The target was the HTH-type transcriptional regulator BetI from Caulobacterales.

Target sequence: MDLMNEDHPEAKAPGRQRDRVARGQTIVAAAKDILSESGFADFGINSIARRAGCDKQLIYRYFDGLEGLADVIGTDIADELSAELEGFTRQEAPKTYAAWVERLAVGLLALFRSNRIIQKIAAWELASPSSLTAIMAAARAKRLNAWMVGLRGTLKPPEGLDTGALNAIIIGAVQHLAMSASAFQSQAGMQLETEADWQRAEAALLHIVRQTYGATDAS

Starting nanobody, numbered sequentially along the chain: QVQLQESGGGLVQAGGSLTLSCAVSGLTFSIYAMGWFRQAPGKEREFVAAISFDGDKTYYTDSVKGRFTISRDNAKNTVFLQMNSLKPEDTAVYYCAAPKLWIKGLLDYTDAYDYWGQGTQVTVSS

Predicted structure:
Amino acid sequence: MDLMNEDHPEAKAPGRQRDRVARGQTIVAAAKDILSESGFADFGINSIARRAGCDKQLIYRYFDGLEGLADVIGTDIADELSAELEGFTRQEAPKTYAAWVERLAVGLLALFRSNRIIQKIAAWELASPSSLTAIMAAARAKRLNAWMVGLRGTLKPPEGLDTGALNAIIIGAVQHLAMSASAFQSQAGMQLETEADWQRAEAALLHIVRQTYGATDAS
Amino acid sequence: QVQLQESGGGLVQAGGSLTLSCAVSGLTFSIYAMGWFRQAPGKEREFVAAISFDGDKTYYTDSVKGRFTISRDNAKNTVFLQMNSLKPEDTAVYYCAAPKLWIKGLLDYTDAYDYWGQGTQVTVSS
């Protein structure tokens, strides 16, 4: 079966360049589907190539193998999440750091809730640590941080707070709520099935964020 | 409205140097990788160099390795191409561009790039 040989000499023609780029994107999508369905156990060169309908040598050529592909997947997931967050900030730019964190916390809760791929991948990364899961998680975190710094602009965190640690706790809580809802439709006795359930979780999250970052405001 | 605007081109003698700049607006520059391409008259647009969003990774086409350096300043939303030891075959219109994803094996394909500048002319006289 040679229908997947994208390195043929004609591959550099203008129409063939578009096909090669689309093939690279298809490989990323196929790998993400495998991860969401079967986790890292089926995350291999042969299975990804079969799912993508391509020659396995394209994975080596395009990505330098599974490690390069894991890096791209982590970045791609971060970009999907961040594009939705950018939409939130475009509506009305936050004027304070506290308002910015409130906006991000709500946005992240909604995005982790709705994104089944990140829910599954995050669960697998925690359950089966490996060099591949470490690369993917690090790429995602690095890329999300770059997005958040860019979206924050000139807003400065308040003095006297370890905002790095506080934000890590908030993100961990949001991510875990989404994973628990996906697995069990609940967390610690709180149901997470209906829209009202999630509105309850959102209200609690906002309360925590406001008490953490808004303690010095005049409200 | 994304805008990529190149500057710094001009006429230079062989063996000389130029620094190209590309100012970027209308997108979150700190998350975009950047690339430089060039197009000589009558030829296809070809890859020159690329730099990752954080500057940690750079790639060059073989003909410019050791002579050209790509760099970026995320505080100024600007990517640079330092061109040293210029040769007449470096004469081209130089374009900056931004890809959607950093896929190493696809960086030299123009279709991997979503945003393009209008180009700046570099002419190297012999």

All structures and binding outcomes reported here were computed rather than measured.

## Design 1

For the Ile31Phe/Asp54Ser variant, predicted affinity declined sharply. In the parent, Ile31 of CDR1 lay against target Arg143, Ala146 and Trp147, while Asp54 of CDR2 formed a salt bridge with target Lys142. The variant could not be placed reliably, perhaps because the ring crowded this helical surface or serine gave up the charge pairing. The starting design remained the parent.

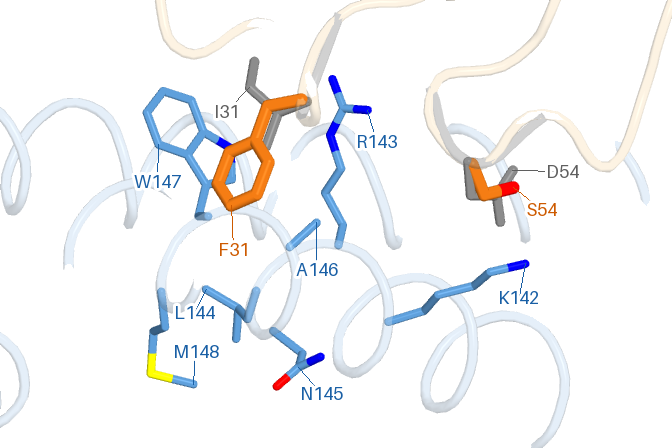
Ile31Phe and Asp54Ser overlaid on the parent's pose near target Lys142, Arg143 and Trp147, with old side chains gray, new ones orange and target residues blue. The close-ups each come from a single predicted structure, whose polar contacts are dashed; the description keeps to bonds found in a majority of the models.

## Design 2

Variant Ile31Thr/Lys100Arg/Asp108Ile showed a predicted gain in affinity and became the parent. Thr31 kept the backbone hydrogen bond to target Arg143 and the packing on Arg143 and Trp147, losing only Ala146. In CDR3, position 100 still just grazed target Asp79 and Arg143, and position 108 made no lasting contact. The contacts did not explain the gain.

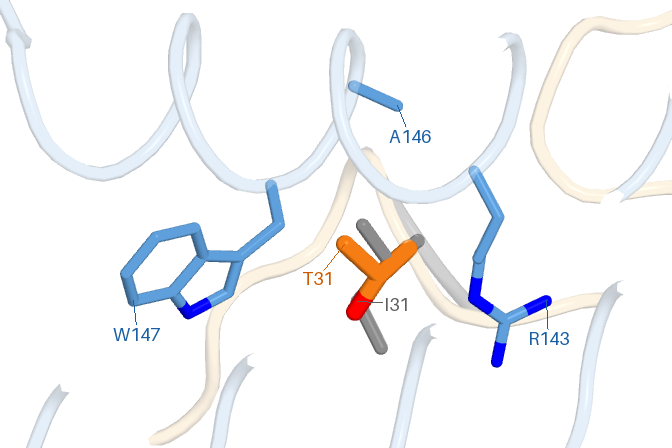
Ile31Thr beside target Arg143, Ala146 and Trp147.

## Design 3

Together, Ile103Met and Leu106Thr amounted to a large predicted loss for binding. Both sites lay in CDR3, where Ile103 had rested on target Tyr62, Phe63 and Val72, and Leu106 on target Arg20, Val21 and Tyr62. No dependable complex emerged. Flexible methionine and small, polar threonine may have filled this largely hydrophobic patch poorly.

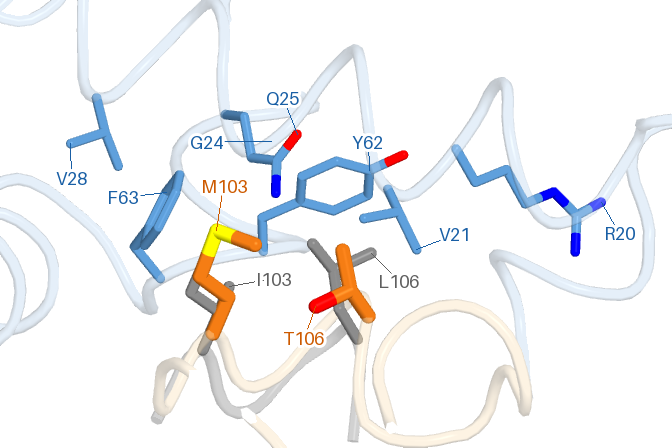
Ile103Met and Leu106Thr near target Arg20, Val21, Tyr62 and Phe63.

## Design 4

For the Thr28Tyr/Phe53Tyr/Leu101Arg variant, predicted affinity held roughly steady. Thr28 had only brushed target Trp147, whereas tyrosine reached Glu86, Gly150 and Leu151. Arg101 replaced packing on target Asp76 with a salt bridge. However, Tyr53 lost target Lys142, Ser30 its hydrogen bond to target Ala146, and Thr31 its packing on target Arg143. These changes may have cancelled out, and the parent was retained.

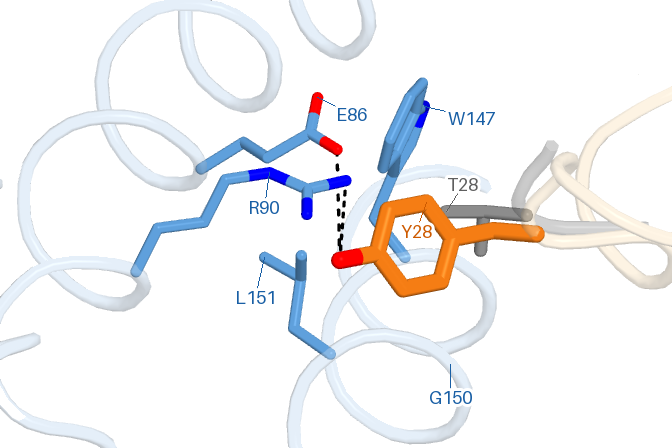
Thr28Tyr near target Glu86, Trp147, Gly150 and Leu151.

## Design 5

Variant Phe53Tyr/Ile103Phe showed a large predicted loss in affinity. Phe103 kept target Phe63 and Val72 but left Tyr62 for Gly24, Gln25 and Val28, and the pose shifted. Leu101 moved from target Asp76 to Gln25, Thr110 lost its backbone hydrogen bond to target Gln17, and Tyr53 again missed target Lys142. Because Phe53Tyr had been tolerated in design 4, the bulkier ring at 103 was the likelier cause.

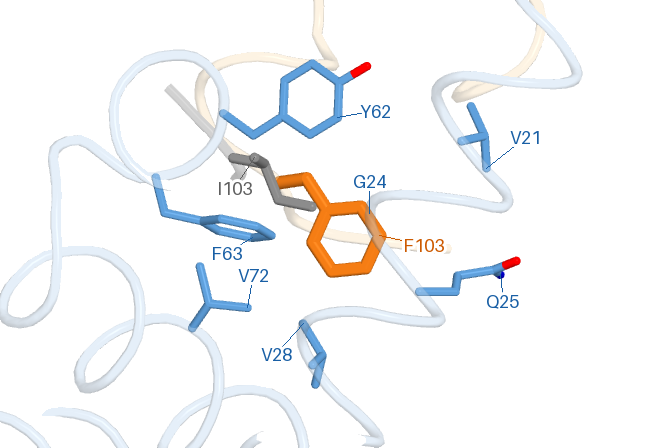
Ile103Phe among target Gly24, Gln25, Val28, Tyr62, Phe63 and Val72.

## Design 6

The combination Thr31Asn/Asp56Ser/Arg100Leu/Leu106Pro was a major predicted setback for binding. It altered the residue against target Trp147, removed the Asp56 salt bridge to target Lys142 and withdrew a positive charge near target Asp79. Proline may also have distorted CDR3 where Leu106 had met target Tyr62. Without a credible pose, these effects could not be separated.

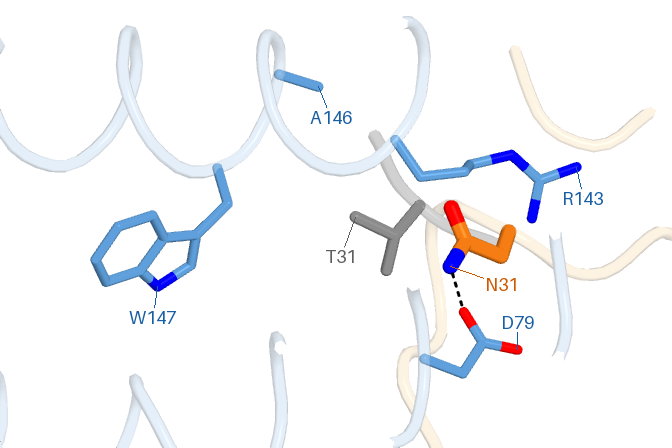
Thr31Asn near target Asp79, Arg143, Ala146 and Trp147.

## Design 7

For the Tyr109Phe/Asp111Asn variant, predicted affinity declined. Phe109 still packed on target Gln17 and Arg20 and added Val21, but lacked the hydroxyl for hydrogen bonding to Arg20. Asp111 had contacted target Gln17 and Arg18, including the Arg18 backbone, whereas Asn111 touched only Val21. Neighbouring Thr110 lost both hydrogen bonds to target Gln17. This arginine-rich helix appeared to prefer the original polar network, and the parent was kept.

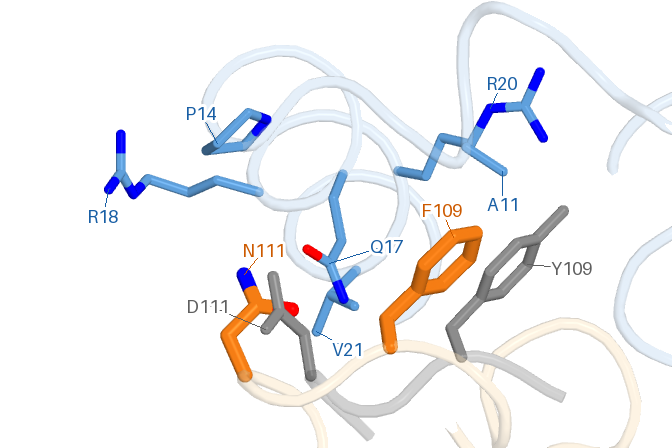
Tyr109Phe and Asp111Asn beside target Gln17, Arg18, Arg20 and Val21.

## Design 8

Variant Tyr59Leu/Ala112Leu showed a predicted gain in affinity and replaced the parent. Position 59 in CDR2 made no persistent contact with either side chain. In CDR3, Ala112 had scarcely reached target Val21, whereas leucine packed against it, although Leu106 relinquished that residue. Better hydrophobic cover of Val21 was a plausible explanation, but neither mutation was tested alone.

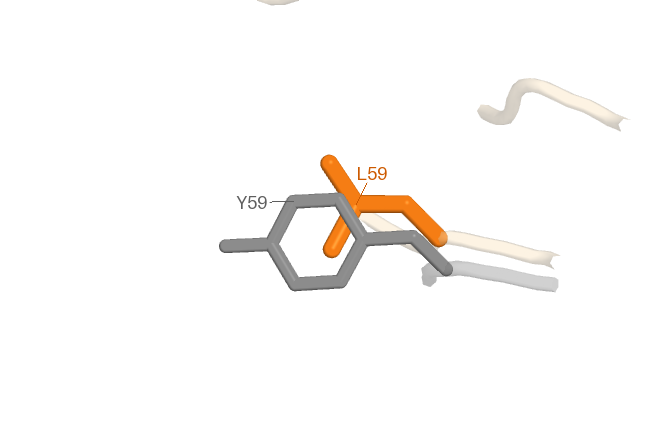
Tyr59Leu, with no target residue close enough to be drawn.

## Design 9

Phe53Glu with Leu106Asp was a severe predicted loss for binding, leaving no reliable pose. Phe53 had lain across target Lys142, Arg143 and Ala146, and Leu106 against target Arg20 and Tyr62. Acids might seem suited to such basic neighbours, but lysine and arginine also present long aliphatic stems, and the result suggested that at least one site depended on nonpolar packing.

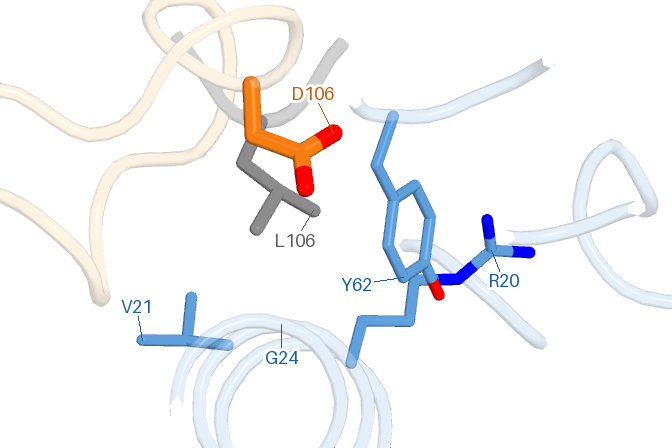
Leu106Asp overlaid on the parent's pose near target Arg20, Val21 and Tyr62.

## Design 10

For the Asp56Tyr/Arg100Ala/Lys104Tyr/Tyr109Phe variant, predicted affinity fell steeply, and the binding mode was uncertain. The mutations removed two salt bridges, from Asp56 to target Lys142 and from Lys104 to target Asp64, along with the charge at 100 and the hydroxyl directed at target Arg20. Lost electrostatic complementarity probably contributed.

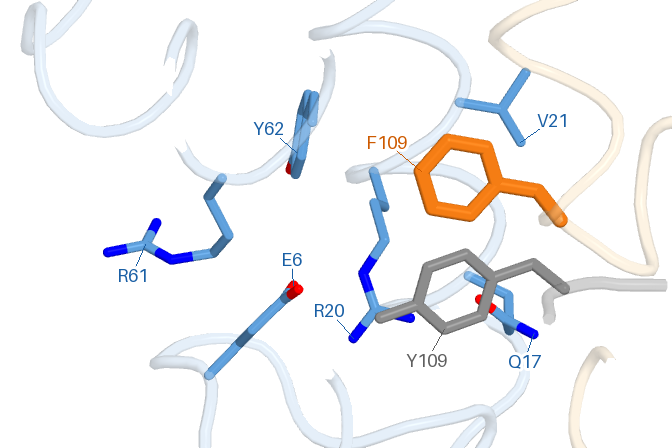
Tyr109Phe near target Gln17, Arg20, Val21 and Tyr62.

## Design 11

Variant Ser30Asp/Arg100Gln showed a predicted loss in affinity and was not carried forward. Ser30 had hydrogen-bonded to the backbone of target Ala146; aspartate packed on that residue and bonded to Gly150 instead. Gln100 gained a backbone hydrogen bond to target Arg143 but offered no charge to nearby Asp79. Elsewhere, Ile103 lost target Val72 and Asp111 lost target Gln17, which may have outweighed the new contacts.

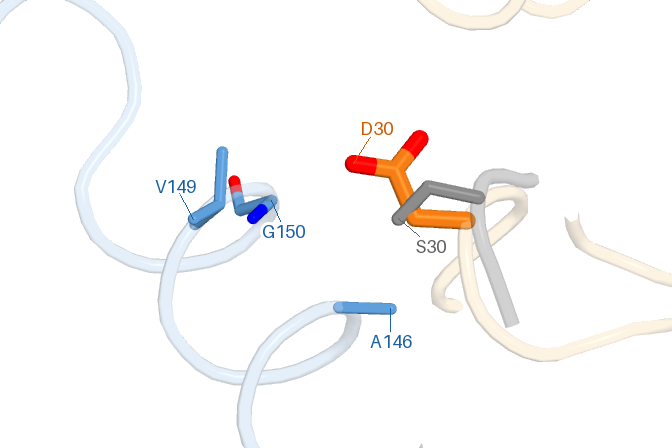
Ser30Asp beside target Ala146, Val149 and Gly150.

## Design 12

Jointly, Arg100Val, Gly105Phe, Tyr109Phe and Leu112Lys were a heavy predicted loss for binding. Gly105 had formed a main-chain hydrogen bond with target Tyr62, a close approach that a ring could obstruct. Lysine replaced the hydrophobic partner of target Val21, and positions 100 and 109 again lost their polar groups. No trustworthy structure was available to distinguish these explanations.

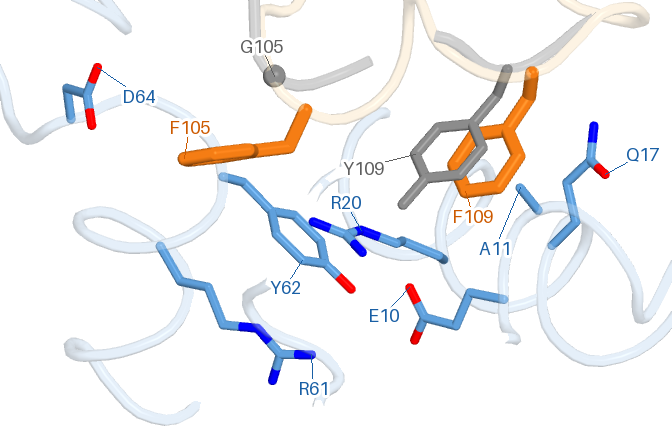
Tyr109Phe and Gly105Phe near target Gln17, Arg20, Arg61 and Tyr62.

## Design 13

For the Lys57Ala/Arg100Gln/Leu101Lys/Asp111Gln variant, predicted affinity dropped markedly, with no convincing pose. Alanine could not reproduce the Lys57 salt bridge to target Asp71, and glutamines neutralised position 100 and the acid beside target Arg18. Leu101 had packed on target Asp76, but a positive charge there had been tolerated in design 4, making the other mutations likelier causes.

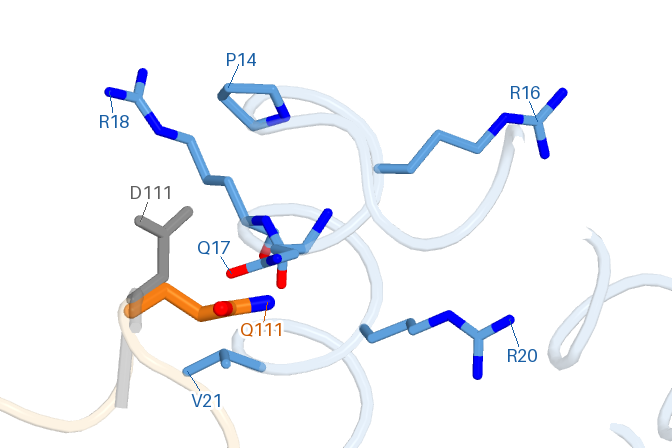
Asp111Gln overlaid on the parent's pose near target Gln17, Arg18 and Val21.

## Design 14

Variant Ser30Ala/Thr31Lys/Phe53Trp/Pro99Ala showed a predicted gain in affinity and became the parent. Lys31 left target Ala146 but preserved the contacts with Arg143 and Trp147 and reached Ser82 with a new hydrogen bond. Trp53 covered target Lys142, Arg143 and Ala146 with a broader ring. Ala30 gave up the hydrogen bond to target Ala146, position 99 remained out of contact, and Ile108 now met target Met4. Added reach and packing may have helped, although no mutation was isolated.

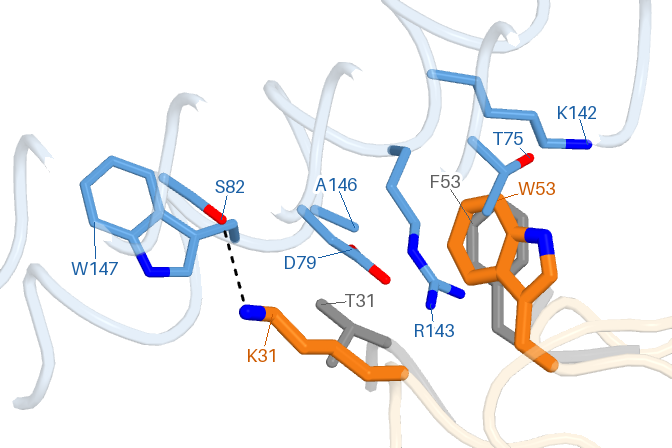
Thr31Lys and Phe53Trp near target Ser82, Lys142, Arg143, Ala146 and Trp147.

## Design 15

The combination Asp54Tyr/Gly105Tyr/Tyr109Gln was a large predicted loss for binding and could not be positioned with confidence. It removed a salt bridge to target Lys142, introduced a ring where glycine had approached target Tyr62, and took away the ring lying on target Gln17 and Arg20. The first two changes echoed designs 1 and 12, suggesting requirements for charge and compactness, respectively.

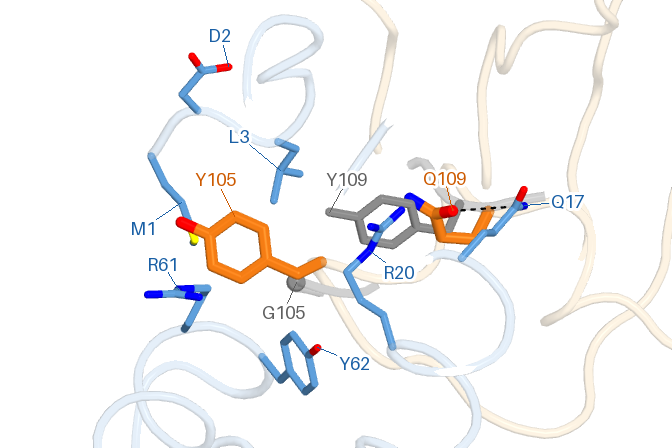
Tyr109Gln and Gly105Tyr near target Gln17, Arg20, Arg61 and Tyr62.

## Interface requirements

Design 14 was the best overall, with a confidently modelled interface and far better predicted binding than the start. It carried Ser30Ala, Ile31Lys, Phe53Trp, Tyr59Leu, Pro99Ala, Lys100Arg, Asp108Ile and Ala112Leu.

Final sequence: QVQLQESGGGLVQAGGSLTLSCAVSGLTFAKYAMGWFRQAPGKEREFVAAISWDGDKTLYTDSVKGRFTISRDNAKNTVFLQMNSLKPEDTAVYYCAAARLWIKGLLIYTDLYDYWGQGTQVTVSS

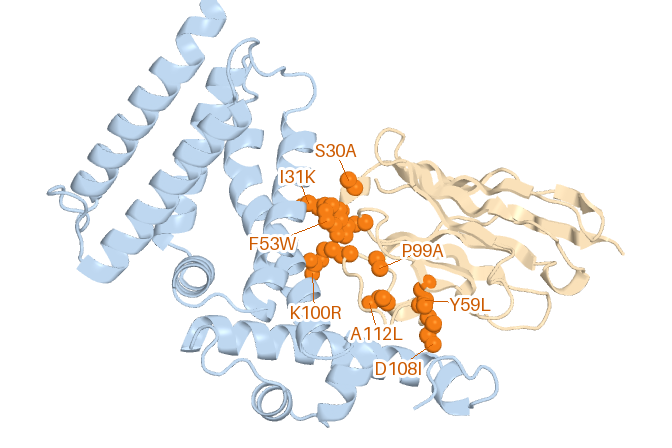
The final complex, with the target pale blue, the binder pale orange and side chains differing from the start as orange spheres.

Along target residues 142–147, the predictions favored an aromatic at binder position 53, acids at 54 and 56 for Lys142, and a lysine at 31 able to pack on Trp147 while reaching Ser82. They favored Lys57, Arg100 and Lys104 opposite the target's acidic residues: in the final model these paired with Asp71, with Asp76 and Asp79, and with Asp64, respectively.

Around target Tyr62, the preferred CDR3 residues were the aliphatic Ile103 and Leu106, with Gly105 between them. Against target residues 17–21, the predictions favored Tyr109, Thr110 for hydrogen bonding, Asp111 for a salt bridge to Arg18, and Leu112 to cover Val21.

They disfavored rings at 103 or 105, polar residues or proline at 106, and removal of the paired charges. Since every design combined mutations, each preference remained an inference.